# Designing a minibinder against ZapC

The target was cell division protein ZapC from Tolumonas.

Target sequence: MILLPDENWRWVFDEQRQSLLLDLSDDMQFVVSVPPKQLAQKQAFTEHFSLDDSSLYFHFLECLGEFPFTDPERVQIVLNAVAAVKYTRPLVSQSWYYRDVDMLSGEPELGEVFSVVTEFTYGDVMIISPGSNASLCIVISQAIQLDADKSLRQSSVCKLMNSKLLPYQAATQYLSKMA

Starting binder sequence: HRRTRRDRDEFFKYFRFSEEMLEAIREFLEEVEEDYEDIWEDGDESDTERELERIVRAYFHRVAEEYKKKGRSFDDSLYQAFILVVEAYFEADQ

A model of the two together, with the target as the first chain:
Amino acid sequence: MILLPDENWRWVFDEQRQSLLLDLSDDMQFVVSVPPKQLAQKQAFTEHFSLDDSSLYFHFLECLGEFPFTDPERVQIVLNAVAAVKYTRPLVSQSWYYRDVDMLSGEPELGEVFSVVTEFTYGDVMIISPGSNASLCIVISQAIQLDADKSLRQSSVCKLMNSKLLPYQAATQYLSKMA
Amino acid sequence: HRRTRRDRDEFFKYFRFSEEMLEAIREFLEEVEEDYEDIWEDGDESDTERELERIVRAYFHRVAEEYKKKGRSFDDSLYQAFILVVEAYFEADQ
Repeated sequence: MILLPDENWRWVFDEQRQSLLLDLSDDMQFVVSVPPKQLAQKQAFTEHFSLDDSSLYFHFLECLGEFPFTDPERVQIVLNAVAAVKYTRPLVSQSWYYRDVDMLSGEPELGEVFSVVTEFTYGDVMIISPGSNASLCIVISQAIQLDADKSLRQSSVCKLMNSKLLPYQAATQYLSKMA
Repeated sequence: HRRTRRDRDEFFKYFRFSEEMLEAIREFLEEVEEDYEDIWEDGDESDTERELERIVRAYFHRVAEEYKKKGRSFDDSLYQAFILVVEAYFEADQ
């Protein structure tokens, strides 16, 4: 069972808590996981959950439909993805964490899933804003460990060079060769 | 990987509810446990899901009647959110 957007949904930034929220009703809010330091604006605001937001919401839900998420897990990833597209400030790619795979010949597609490889692990990301050289991504696996002390959790947002993106269909074969 | 482990505290990290709704959810969960303890022992998930859906629908109507008495609405969006909370609670126990 998934949440259906309605005309009363509102994005709200609570300046006192430094928290981005989606007001779903008088009785329910969604707390966006994008941290304040990644937000483009940190002043109080309220904005309608737009038709474009709804289109992204359903597109991302469809893209994640084949993955074994529970419905609550899928909904929270997708709501965080929509929020990140709309409110994340320009991010810098930290290229040194990720292995170059050089398998893309062009720009990735919105909602497309890739694997990424670090020195410690590999994990999965979804494209939420494609670019010609680098793309904005959201972590959909449980975590990606970047180094001994740093990891990205599910629904973390990161900028990745397209050269780091391992096509999901190819990931199993590529990763088995590295073992 | 850890697809089967459910952390109820993790769910409430993302979804906030009014105190009235939290109390209603708590009352519902207590009622389900009290009246249907045997459901969890049978092991047939399709029968368990069907019975849970029936109970949730009945409880939804009770909450909707309380909201009407207070002059508030209880729309489909809130019903879907309520279902997500219930699923998170019971799926975490699987």

All structures and changes in binding described here were predicted by computation, and none was measured.

## The fourth helix and the strand

In round 1, S77T+E91Y was superior to the starting design by the score and became the baseline. The starting binder could not be placed reliably on ZapC. Now T77, in the binder's fourth helix, hydrogen-bonded to target D6 and rested against target L24, while binder Y91 made no lasting contact. Threonine offers both a hydroxyl and a methyl group, which plausibly suited this mixed surface, although neither replacement was tested alone.

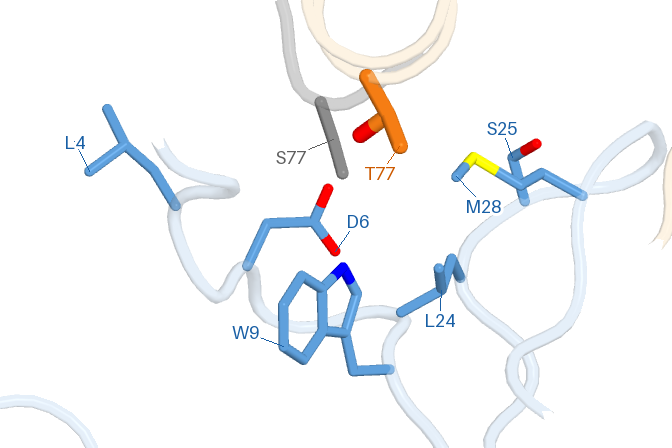
S77T among target residues including D6, W9 and L24, with the old side chain gray, the new one orange and the target's residues blue. Each close-up shows one of several predicted models, with close polar atoms joined by dashes; the description keeps to bonds found in a majority of the models.

Round 2 tried K13L+F15H+I83E+L84E, which was far inferior by the score. In the baseline, binder K13 only grazed target V31, but F15, on the binder's strand, nestled among target L3, L24, M28 and F30. From the fourth helix, I83 met target M1, and L84 met target L3, D71 and P72. The variant had no dependable placement, probably because polar and charged groups suited this largely hydrophobic surface poorly.

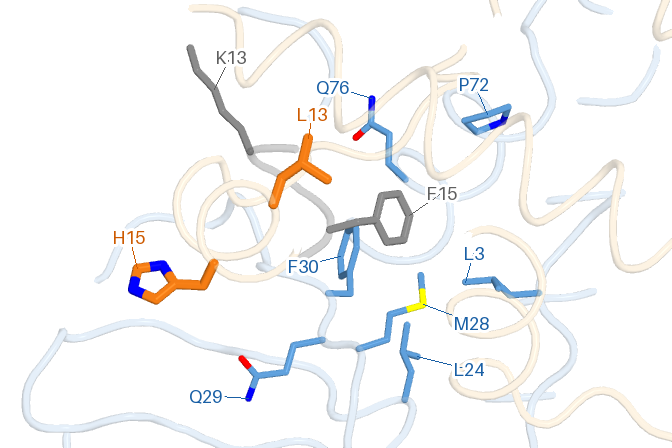
F15H and K13L, overlaid on the baseline pose, with target L3, L24, M28 and F30.

R3I+F11L+F15W+Q80P, in round 3, scored as inferior, and its position on ZapC was uncertain. Binder R3 had only brushed target T70, whereas F11 had covered target P72. Binder Q80 had touched target M1 and L3 and hydrogen-bonded to the backbone of target L4. Proline lacks glutamine's side-chain amide and tends to disrupt helices, and tryptophan may have been too large for the site of binder F15.

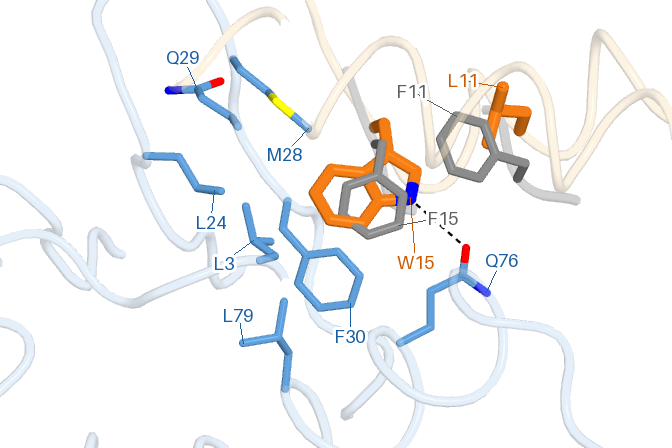
F15W and F11L with target L3, L24, M28, F30 and Q76.

Round 4 paired F15I+L84M, and the result was far inferior by the score. Both positions remained hydrophobic, yet no trustworthy complex emerged. The surface around target L3, which both original residues touched, may therefore have required particular shapes: isoleucine lacks a flat ring, and methionine is more flexible than leucine.

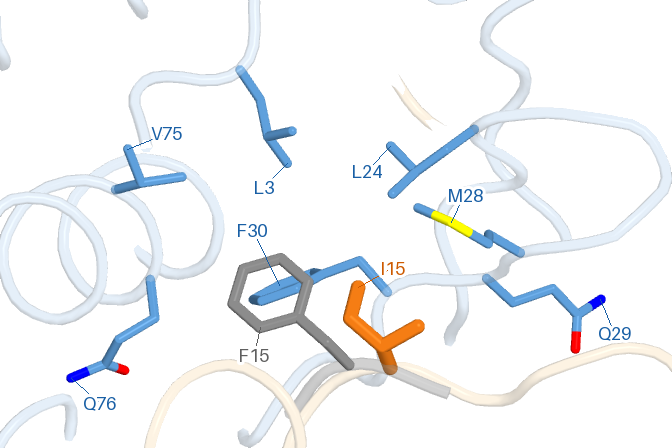
F15I beside target L3, L24, M28 and F30.

In round 5, the score judged F17N+S18K far inferior. Binder F17 had lain against target M28, and S18, in the loop after the strand, had held target D27 through backbone and side-chain hydrogen bonds. The variant could not be positioned with confidence. Lysine complements aspartate in charge, but it may have been a poor substitute for a short hydroxyl side chain, and losing the aromatic ring could have mattered as much. The round 1 design remained the baseline.

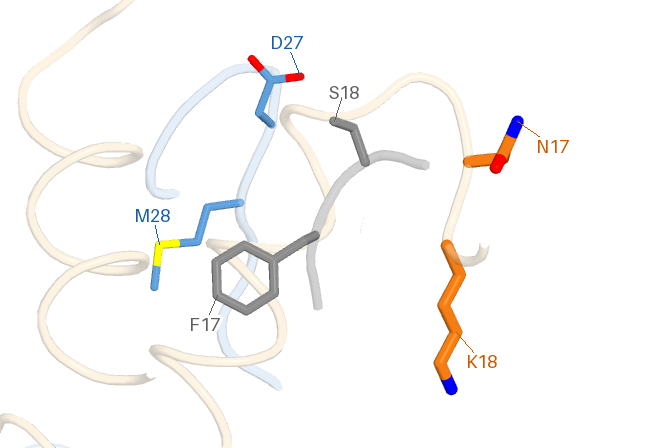
S18K and F17N, overlaid on the baseline pose, with target D27 and M28.

## The helices flanking the strand

Round 6 introduced D7L+Y14Q+L78S+A81G, which proved superior by the score and was carried forward. In the binder's first helix, Q14 kept the tyrosine's contacts with target F30, V31 and Q76. Its amide, both a donor and an acceptor, added hydrogen bonds to target Q76, N80 and the V31 backbone. Binder L7 reached target E73, whose charge would not have favored the former aspartate.

In the fourth helix, S78 exchanged a contact with target D27 for a hydrogen bond to target S25, and G81 had less contact with target M28 than alanine had. Elsewhere, binder R6 reached target Q142, F15 reached target L79, and the binder's E10 backbone bonded to target Q76. The richer hydrogen bonding offered a likely explanation, though no single replacement could be credited.

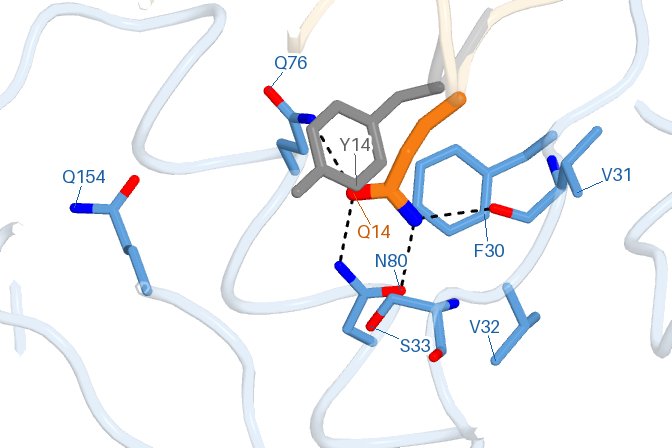
Y14Q with target F30, V31, Q76 and N80.

R6G+Y67F+A88S followed in round 7 and was inferior by the score. Glycine gave up the contact with target Q142, and phenylalanine, lacking a hydroxyl, lost the third helix's hydrogen bond to target D27. Binder S88 still sat against target P72, though as a more polar neighbor. The first helix also appeared to loosen, since its L7 and E10 lost their links to target E73 and Q76.

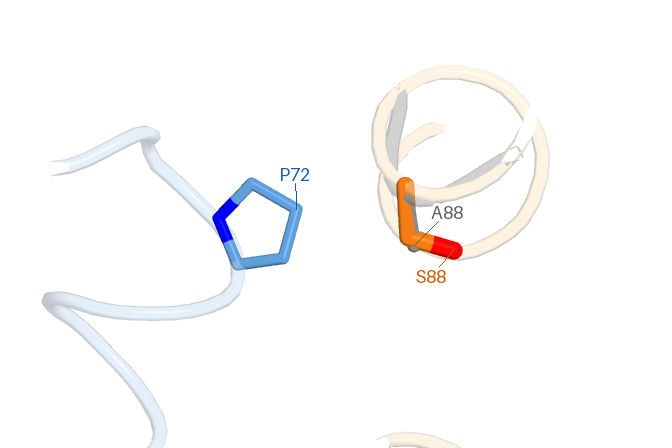
A88S next to target P72.

For round 8, R6Q+L84H+E87F gave a far inferior score. Binder H84 still met target L3 and P72, but brought a polar ring to a nonpolar patch. Binder F87 removed a negative charge near target D71 while forfeiting glutamate's hydrogen bond to the target M1 backbone. Contacts with target Q142, E73 and L79 also disappeared, as did the bond from binder E10 to target Q76. These losses apparently outweighed any relief of repulsion.

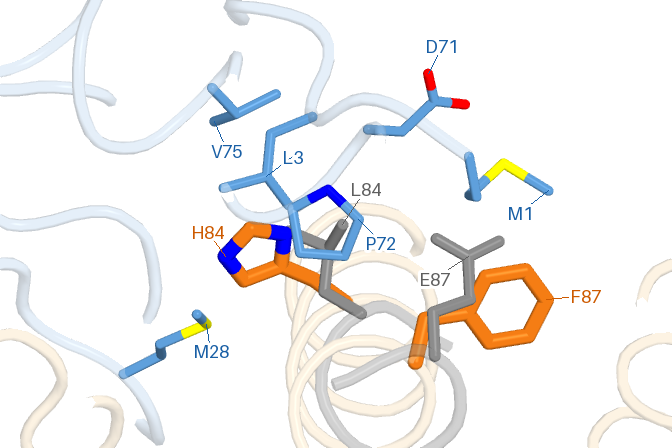
L84H and E87F with target M1, L3, D71, P72 and V75.

Round 9, S18E+E87D, was far inferior by the score and yielded no reliable binding mode. Glutamate at binder position 18 would have faced the like charge of target D27. Aspartate at position 87 kept the charge near target D71 but may have been too short to reach the target M1 backbone. The round 6 baseline stood.

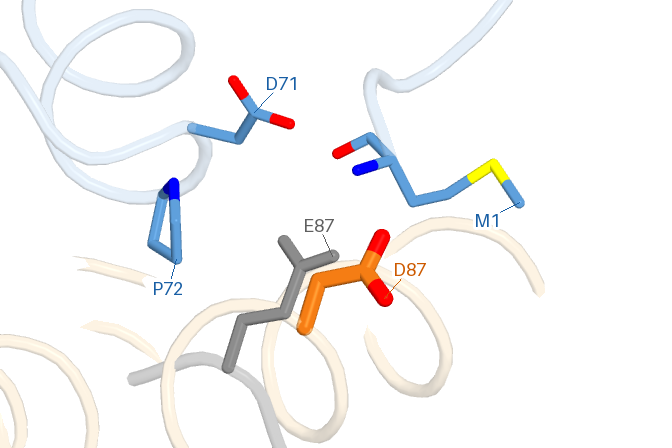
E87D, overlaid on the baseline pose, with target M1, D71 and P72.

## The strand pairing and nearby charges

In round 10, R16Q+E20R+V85A was superior by the score and became the baseline. Binder Q16 preserved the backbone pairing with target Q29 while removing a positive charge near target R17. In the second helix, R20 turned a repulsion from target D27 into a salt bridge, a plausible source of the gain. That aspartate lost its bonds to binder Y67 and R72 but gained contact with binder F74. Binder A85, like the valine before it, had no steady partner on ZapC, although neighboring L84 now also reached target M1 and V75.

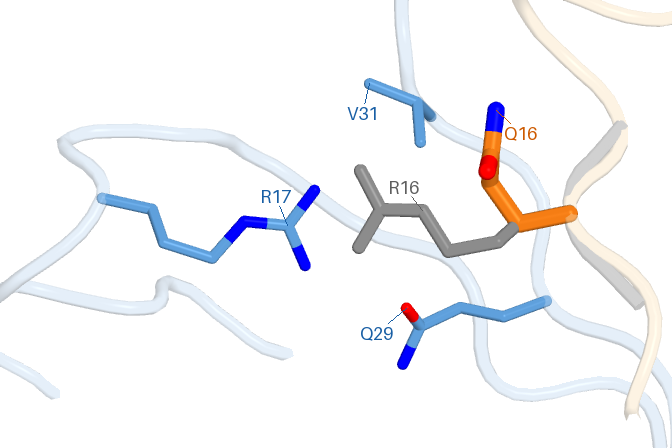
R16Q with target R17, Q29 and V31.

Round 11 tested F11Y+Q16T, which came out inferior by the score. Binder Y11 stayed against target Q76 but left target P72, perhaps because the added hydroxyl shifted the ring. Binder T16 gained a hydrogen bond to the target Q29 backbone but lost touch with target V31. The bond between the binder's E10 backbone and target Q76 again vanished.

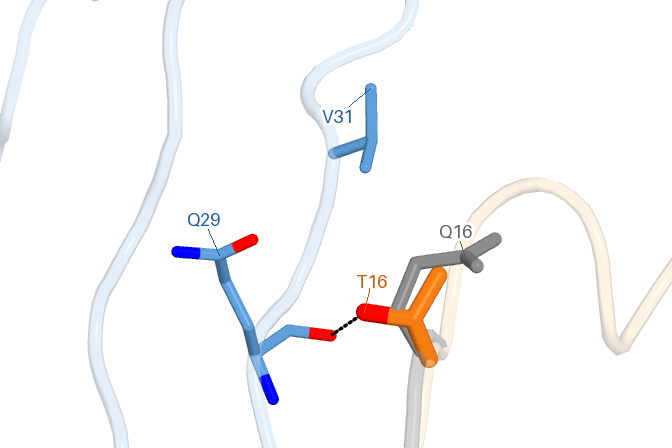
Q16T beside target Q29 and V31.

With R6G+Q16R, round 12 was about level by the score, and the baseline was kept. Glycine again dropped the contact with target Q142, while arginine retained the strand pairing and added a hydrogen bond to target Q29. Unless these effects canceled, R6G was probably not the main liability in round 7, nor R16Q the main benefit in round 10.

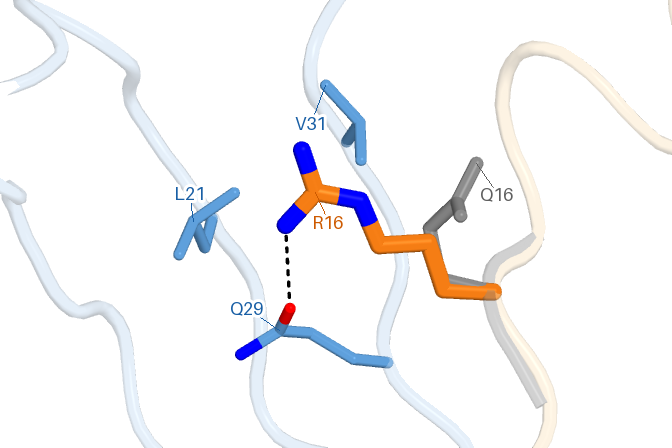
Q16R with target L21, Q29 and V31.

## The periphery and the hydrophobic patch

Round 13 brought A64D+Q94R, which scored as superior and was adopted. Neither position, one in the binder's third helix and the other at its C-terminus, made steady contact with ZapC before or after. Binder T77 lost a hydrogen bond to target W9, and L84 parted from target M1. The contacts did not explain the improvement.

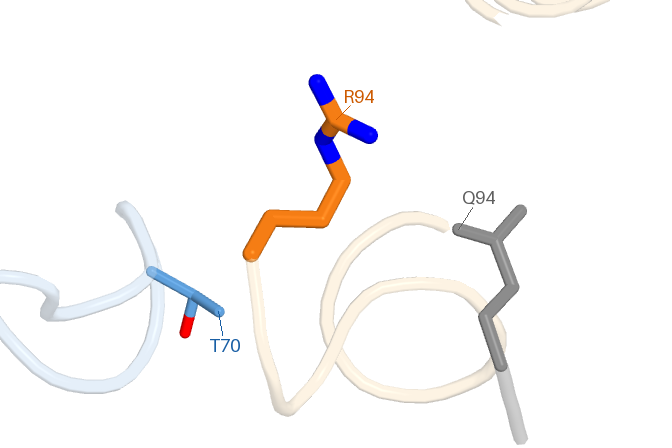
Q94R and target T70, with the earlier binder overlaid on the new pose.

In round 14, R20D+I83L+L84G+A92I was inferior by the score. Binder D20 lost the salt bridge to target D27, although binder R72 formed one instead. Glycine removed the side chain that had covered target L3, D71, P72 and V75, while binder L83 and I92 only skimmed target M1 and T70, respectively. Poorer hydrophobic coverage and the charge reversal were both plausible causes.

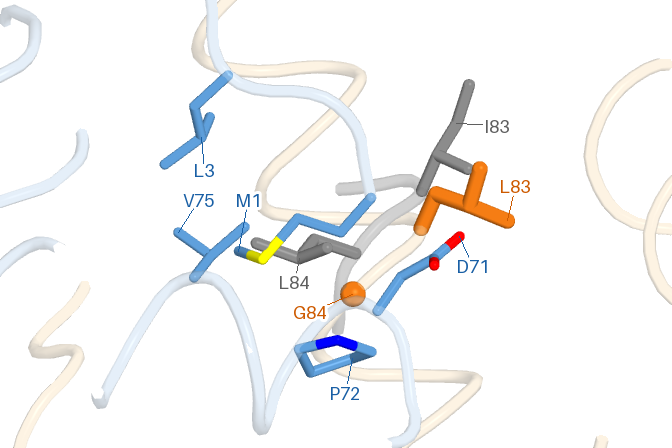
L84G and I83L with target M1, L3, D71, P72 and V75.

Round 15 examined K13A+Q16A, which was roughly equivalent by the score and was not retained. Binder A13 removed a positive charge near target R153, but the salt bridge from binder E10 to that arginine was lost, as was the contact of binder F15 with target L79. Binder A16 left target V31 yet still paired with target Q29, suggesting that the backbone mattered most at this position.

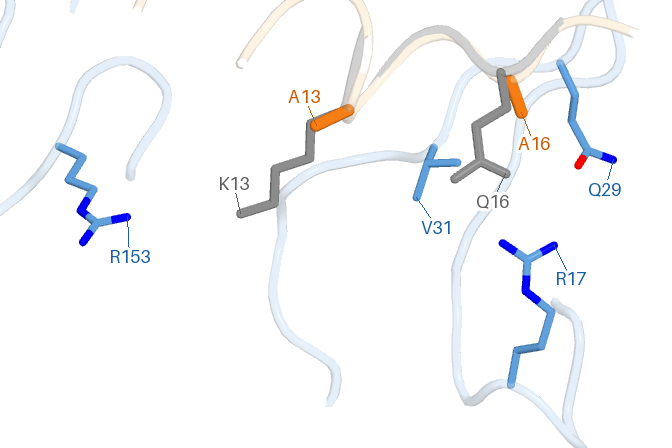
Q16A and K13A with target R17, Q29, V31 and R153.

## The whole interface

The best design was that of round 13, far superior to the start by the score and with a confidently predicted interface. It carried D7L+Y14Q+R16Q+E20R+A64D+S77T+L78S+A81G+V85A+E91Y+Q94R.

Final binder sequence: HRRTRRLRDEFFKQFQFSERMLEAIREFLEEVEEDYEDIWEDGDESDTERELERIVRAYFHRVDEEYKKKGRSFDDTSYQGFILAVEAYFYADR

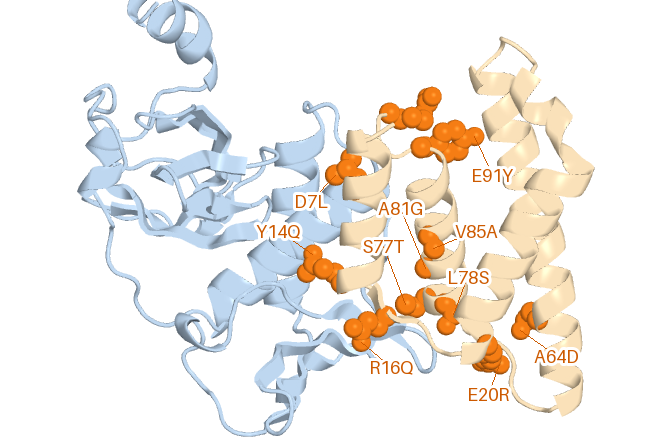
The final complex, with the target pale blue, the binder pale orange and side chains that differ from the start as orange spheres.

Because replacements always came in groups, the preferences at single positions remained inferences. The predictions favored a hydrophobic center, with binder F15 against target L3, L24, M28 and F30, binder F17 on target M28, and binder F11 and L84 around target P72. Backbone hydrogen bonds from binder positions 14, 16 and 18 aligned the chain with target V31, Q29 and D27, and position 16 tolerated glutamine, arginine or alanine.

Around this center, the predictions favored well-placed polar groups on the binder: an amide at 14 for target Q76 and N80, small hydroxyl side chains at 77 and 78 for target D6 and S25, and serine at 18 and arginine at 20 for target D27. Binder Q80 and E87 held the target's N-terminal backbone. The predictions disfavored designs that reshaped binder F15 or L84, even conservatively, put proline in the fourth helix, or set an acidic side chain opposite target D27.